Minibinder edits against a bacterial glutaredoxin domain-containing protein

The target was a bacterial glutaredoxin domain-containing protein, possibly just one domain of it. Its site combined a C-terminal helix with neighbouring strands and loops, and the binder was a helical protein of 74 residues. All structures were predicted, and every verdict on binding was computed from them rather than measured.

Target sequence: MIKLKIYGSKNCKVCEKIKKSLENLKRKDVEYKEIENLSKEDLKELKEILKEKKEAELPLVVEGDQVCELITSEDVILAKCGNKIRVIYEKDYNEAIEVLRFFLK

Starting binder: QLTEEEIEELMLEAIEEPLNEAGLDPSQFKSMFKGAINHVKQKREQNGNDEEFVKKLIKIFLKILKAIIKYLKN

The two are predicted to dock like this:
Amino acid sequence: MIKLKIYGSKNCKVCEKIKKSLENLKRKDVEYKEIENLSKEDLKELKEILKEKKEAELPLVVEGDQVCELITSEDVILAKCGNKIRVIYEKDYNEAIEVLRFFLK
Amino acid sequence: QLTEEEIEELMLEAIEEPLNEAGLDPSQFKSMFKGAINHVKQKREQNGNDEEFVKKLIKIFLKILKAIIKYLKN
């Protein structure tokens, strides 16, 4: 069911916008985690994911063991996870995912 | 009411500046636009030919395309 993890912080305005959107849409395909409240297991997993990276910025989007690249413009946030592009934030989310399908053929 | 050709032209006009700034030829995106136009046409029929719904879908398409173009430029 859950395919993406998004790590955010209460001190990150973009992260809070994403969190509220996920809650309003009741998305079950994304798990949102606050770095202030990570369990020991979450911290261990996150350290392994980031061990070869010098820096990580929030929001951090992860699919399995892969860190996704964020793509932002004009109040839309996409995540490129390998060869797949996913919608992280758009005001009209359901329409955005259908439109994105035409880019991914 | 907007025709398929008017929709295509509006979409090309809206992205011309971002594409030119990225050094890309807008004509290279016509095939992708035709696919998007067909999707919008199908959704318009499913939503009772609502013109405001069509404009919303076009706007979303352009937002996503502009974000991808900006990403590829950098």

The target's helix offered nonpolar Ala96, Val99, Leu100, Phe102 and Phe103, with acidic residues around them. The binder faced this site with helices 2 and 3. Each design was made from the best so far, called the reference, which was initially the starting binder. Edits were discarded unless they produced a new reference.

In the modelled complex, the M32K design bound about as favorably as the reference. Met32, on binder helix 2, had packed against target Phe103, while lysine only grazed target Phe102 and Lys105. Binder Phe33 came to rest on Phe103, perhaps compensating.

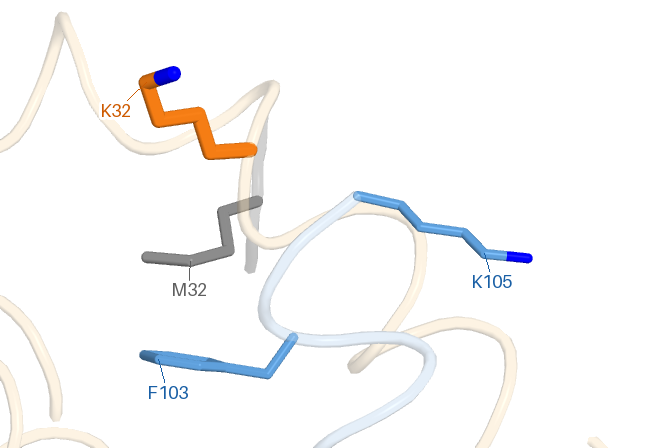
M32K near target Phe103 and Lys105, with the old side chain gray, the new one orange and target residues blue. These views use one predicted model apiece and draw its polar contacts as dashes; the description keeps to bonds found in a majority of the models.

I60S was predicted to bind less strongly than the reference. Ile60, on binder helix 3, had lain against target Asp92, Ala96 and Val99. The serine design could not be placed reliably, possibly because a small polar side chain covered that patch poorly.

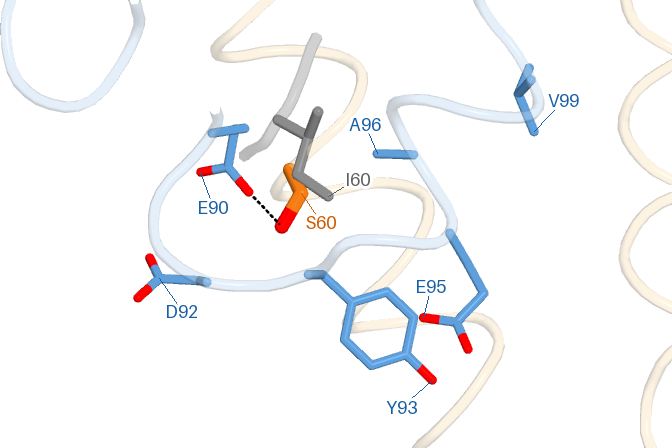
I60S with target Asp92, Ala96 and Val99.

With I60N, predicted engagement with the target faded. This design also lacked a dependable pose. Asparagine is nearer to isoleucine in size, so the two results suggested that the position needed nonpolar character.

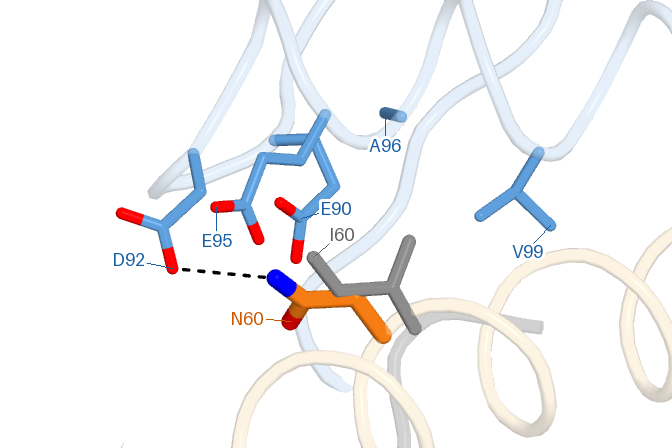
I60N among target Asp92, Ala96 and Val99.

K66R and I68Y, made together on helix 3, gave a computed affinity roughly matching the reference. Arginine kept the lysine's salt bridge to target Glu74. Tyrosine kept the isoleucine's contact with target Phe103 and also reached target Ile85, with no net benefit for the pair.

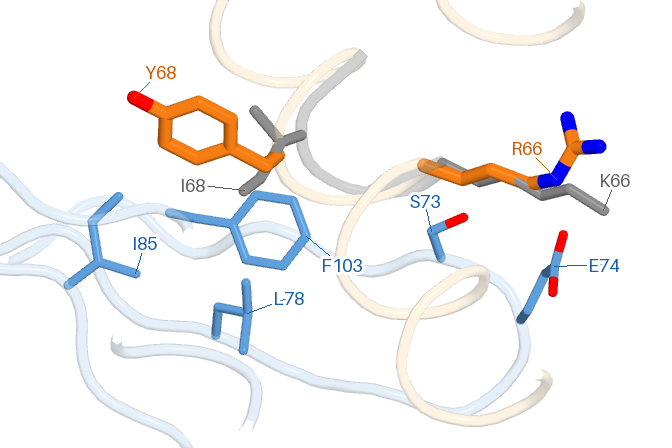
K66R and I68Y with target Glu74, Ile85 and Phe103.

When I64F was applied, predicted binding stayed about level. Ile64, on helix 3, had packed on target Ala96, Val99 and Phe103, and the ring additionally reached target Val76, Leu78, Val87 and Leu100. The hydrophobic pocket apparently had room for it, though losses elsewhere, including binder Met32 on Phe103, may have offset the gain.

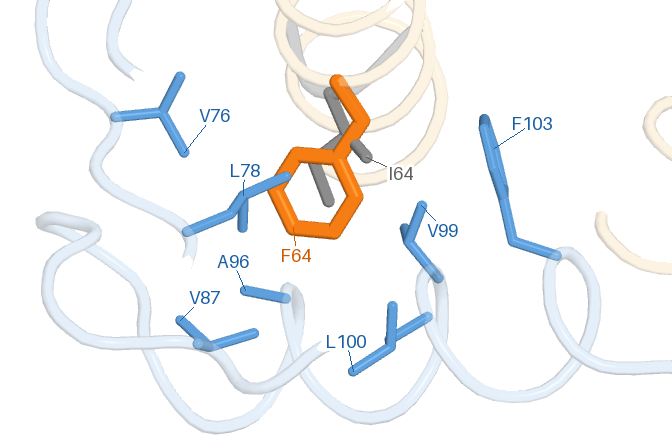
I64F with target Val76, Leu78, Val87, Ala96, Val99, Leu100 and Phe103.

The F53Q design bound about as well as the reference in the model. Both side chains at this helix 3 position merely brushed target Glu95, which probably explained the indifference.

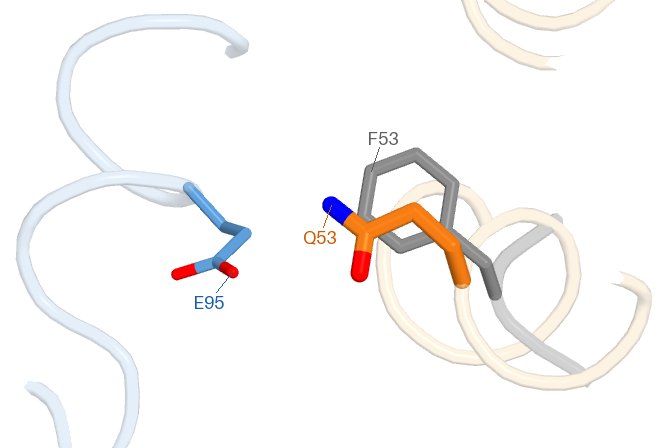
F53Q beside target Glu95.

Y71I was predicted to bind more strongly and became the reference. Tyr71, near the end of binder helix 3, had hydrogen-bonded to target Glu69 and packed on target Glu69, Ile71 and Lys80. The new isoleucine gave up Glu69 but added target Ile85, while binder Lys63 gained a backbone hydrogen bond with target Ser73 and a salt bridge to target Asp75. A compact nonpolar group may have let the helix sit better against the strands.

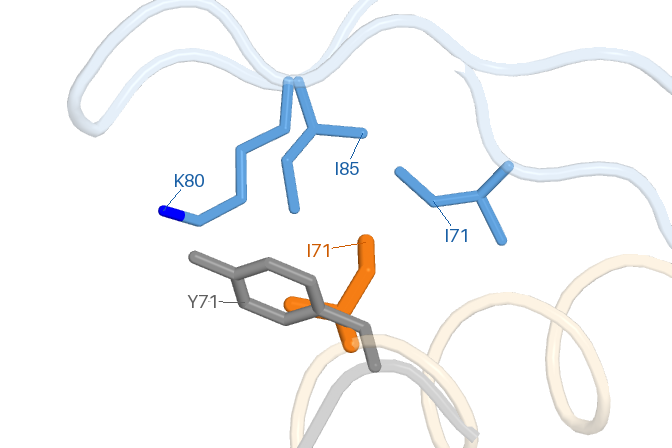
Y71I with target Ile71, Lys80 and Ile85, the old binder laid onto the new pose.

Modelled engagement weakened with I64V. In the new reference, binder Ile64 touched target Ala96, Val99, Leu100 and Phe103. Valine, one carbon smaller, lost Ala96 and probably underfilled the pocket.

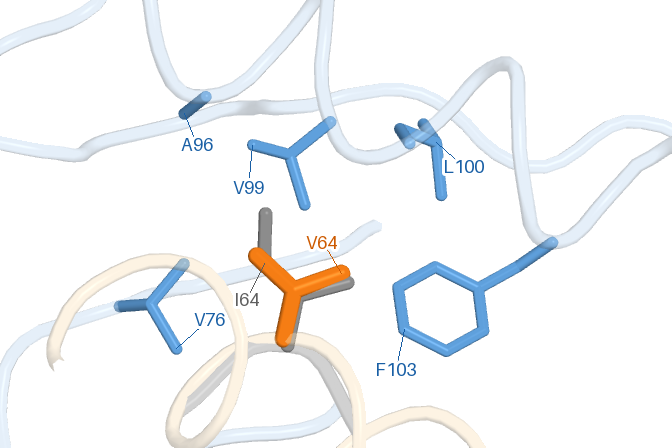
I64V with target Ala96, Val99, Leu100 and Phe103.

I68L lowered the computed affinity. Leucine retained the isoleucine's contact with target Phe103 and added target Ile85 and Leu100, but binder Met32 slipped off Phe103. Touching more residues was no guarantee of improvement, and the contacts did not clearly explain the decline.

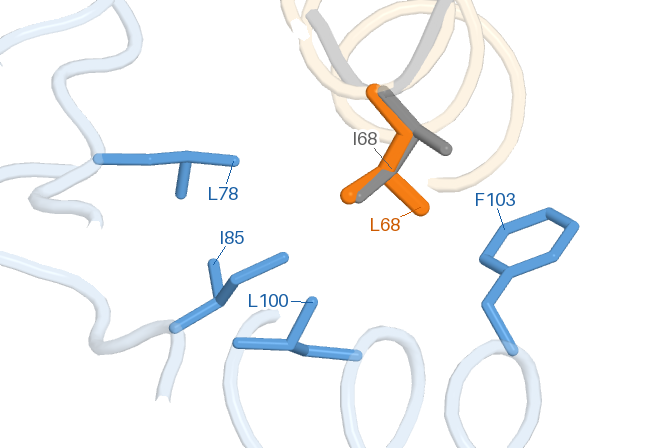
I68L with target Ile85, Leu100 and Phe103.

When M32K and F61Q were applied together, predicted binding rose, and both entered the reference. Binder Met32 had packed on target Phe102 and Phe103, whereas lysine packed on Phe103 and hydrogen-bonded to its backbone. On helix 3, Gln61 kept the phenylalanine's contacts with target Val99 and Phe103. Elsewhere, binder Ala36 reached Phe103, binder Ile68 reached target Leu100, and binder Asn74 hydrogen-bonded to target Glu69. M32K alone had been neutral on the starting binder and F61Q was never tried alone, so neither could take sole credit.

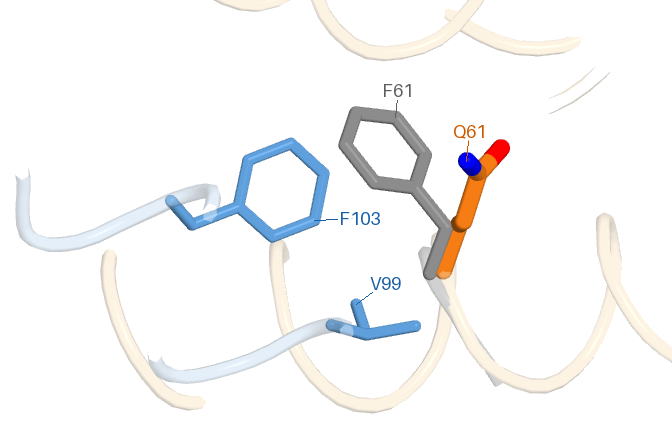
F61Q with target Val99 and Phe103.

In the model, the reversal I71Y bound less favorably than the reference. Tyrosine touched the same target residues as isoleucine (Ile71, Lys80 and Ile85), but binder Lys70 lost its contact with target Ile71. This again suggested that the smaller side chain fitted better.

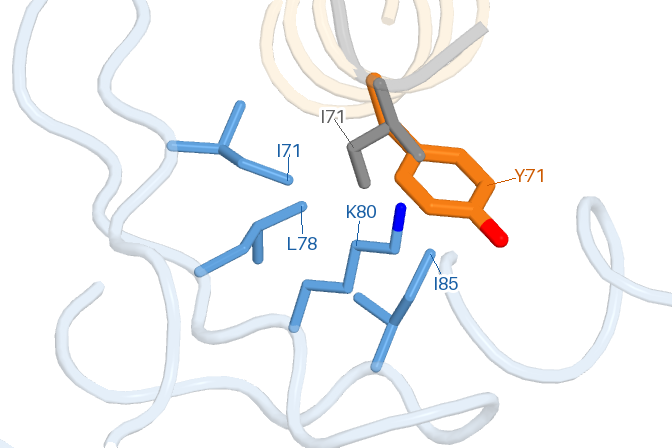
I71Y with target Ile71, Lys80 and Ile85.

K56L was predicted to bind far less strongly. Lys56, on binder helix 3, had packed against target Asp92 and formed a salt bridge with it, while leucine held no stable contact. The pose shifted, breaking binder Lys32's hydrogen bond and the salt bridge from binder Lys43 to target Glu98. The charge pair had probably helped position the whole binder.

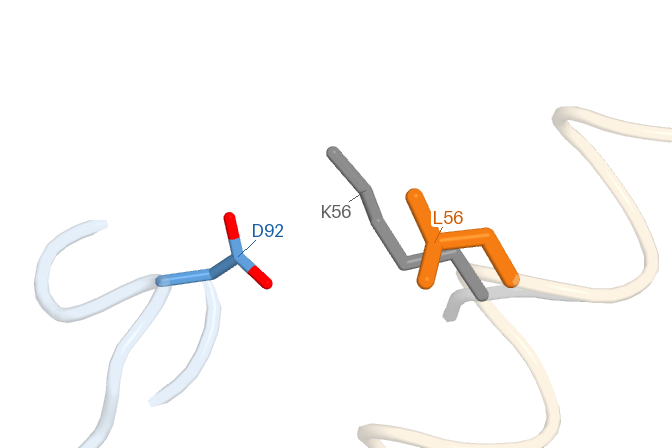
K56L beside target Asp92.

With I64Y, computed engagement fell sharply. No trustworthy pose emerged to show what replaced binder Ile64's packing. Since phenylalanine had been tolerated on the starting binder, the likely problem was burying a hydroxyl in a hydrophobic pocket.

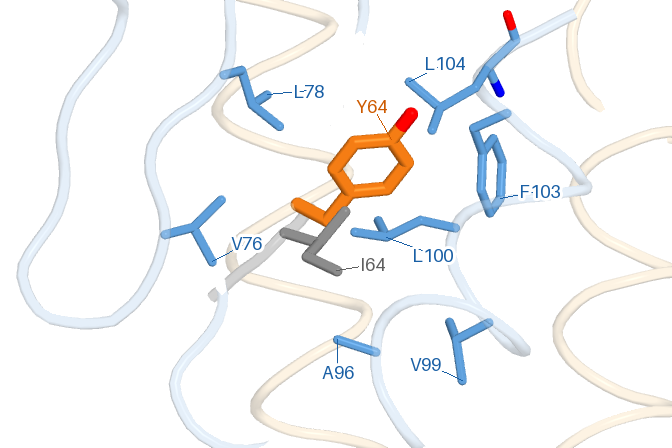
I64Y with target Val76, Leu78, Ala96, Val99, Leu100 and Phe103.

M11S brought a large drop in predicted affinity. Neither side chain at this helix 1 position held a steady target contact, yet the hydrogen bonds from binder Lys32 and Asn74 disappeared. Methionine may have supported the binder's own fold, though the contacts could not establish that.

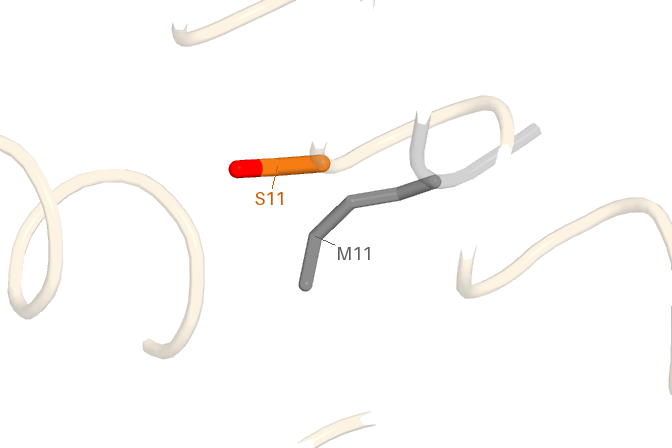
M11S, with the old binder laid onto the new pose and no target residue close enough to draw.

When I64E was applied, modelled binding went down steeply. The binder's placement became uncertain. Glutamate would have put a charge where isoleucine had met target Ala96, Val99 and Leu100, presumably at a heavy cost in lost hydration.

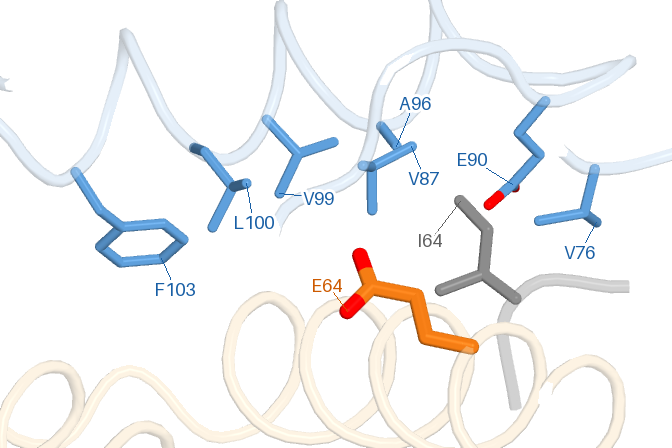
I64E with target Glu90, Ala96, Val99, Leu100 and Phe103.

The A36Y design bound far less favorably in the prediction. Ala36, on binder helix 2, had sat against target Phe103, but tyrosine lay on target Val99 instead, and binder Ile64 lost target Leu100. The ring was probably too bulky for this close approach.

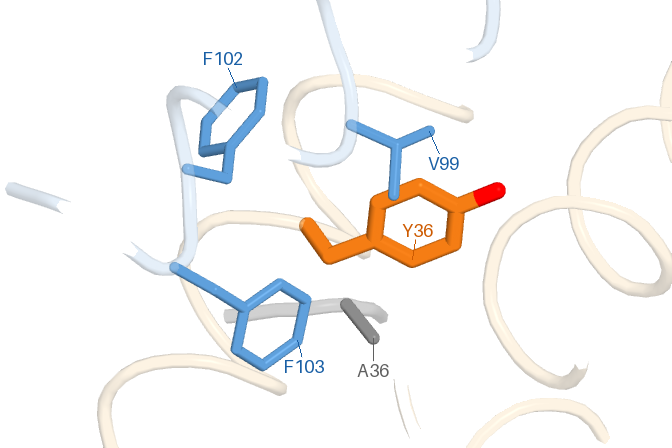
A36Y with target Val99, Phe102 and Phe103.

F53L and K56L together were predicted to bind much more weakly. Binder Phe53 had by then been packing on target Glu95, and binder Lys56 pairing with target Asp92, but the new design had no credible pose. K56L alone had caused a large drop, so the effect of F53L remained unknown.

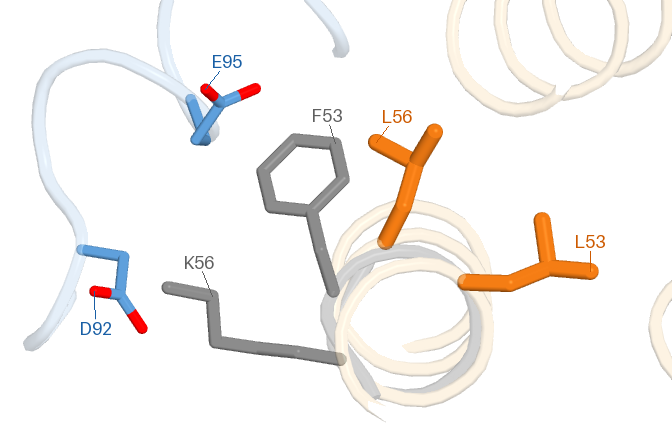
F53L and K56L with target Asp92 and Glu95, the variant laid onto the earlier design's pose.

With G35E, predicted engagement intensified, and the design became the reference. Gly35, on binder helix 2, had scarcely reached target Phe102. Glutamate packed on that ring and formed a salt bridge with target Lys105, while binder Ile68 gained target Leu104. Replacing glycine may also have steadied the helix.

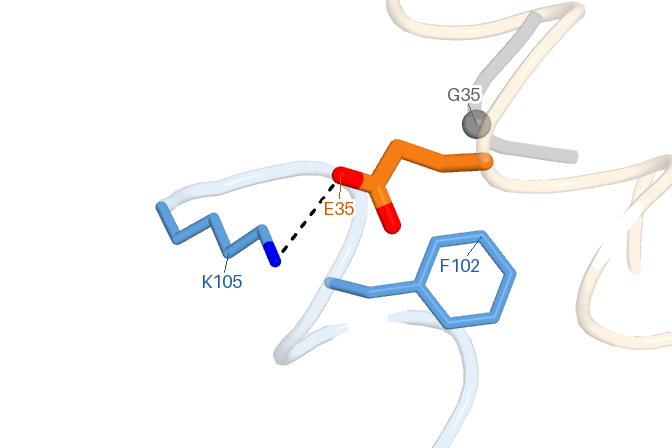
G35E with target Phe102 and Lys105.

That design was the best overall, carrying M32K, G35E, F61Q and Y71I. Its modelled interface was confident, and it was predicted to bind far better than the starting binder.

Final binder: QLTEEEIEELMLEAIEEPLNEAGLDPSQFKSKFKEAINHVKQKREQNGNDEEFVKKLIKIQLKILKAIIKILKN

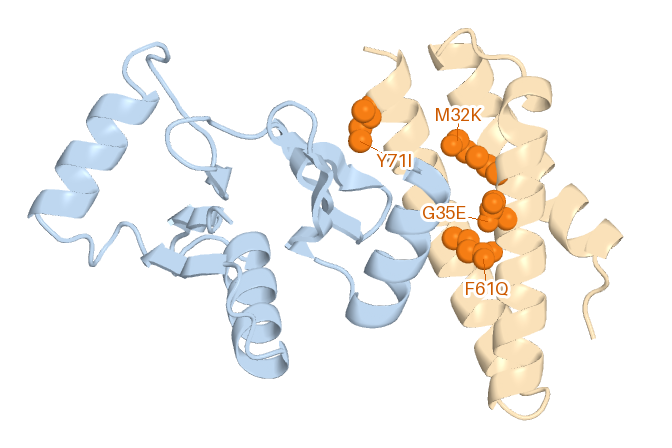
The final complex, with the target pale blue, the binder pale orange and side chains that differ from the start as orange spheres.

The predictions favored a well-fitted nonpolar centre on binder helix 3. Ile60 covered target Asp92 and Ala96, Ile64 met target Ala96, Val99 and Leu100, and Ile68 met target Leu100, Phe103 and Leu104. Against the strands, binder position 71 did better as isoleucine than tyrosine. Beside target Phe103, the best design had a small Ala36, with Lys32 and Gln61 combining packing and polar ends.

Around that centre, the predictions favored complementary charges, most clearly binder Lys56 against target Asp92 and binder Glu35 against target Lys105. Binder Lys43, Lys63 and Lys66 also paired with target acids, though their charges were never removed to test them. The changes to avoid were polar residues at binder positions 60 and 64, valine at 64, leucine at 56 or 68, a bulky ring at 36, and serine in place of Met11, even though that residue lay away from the interface.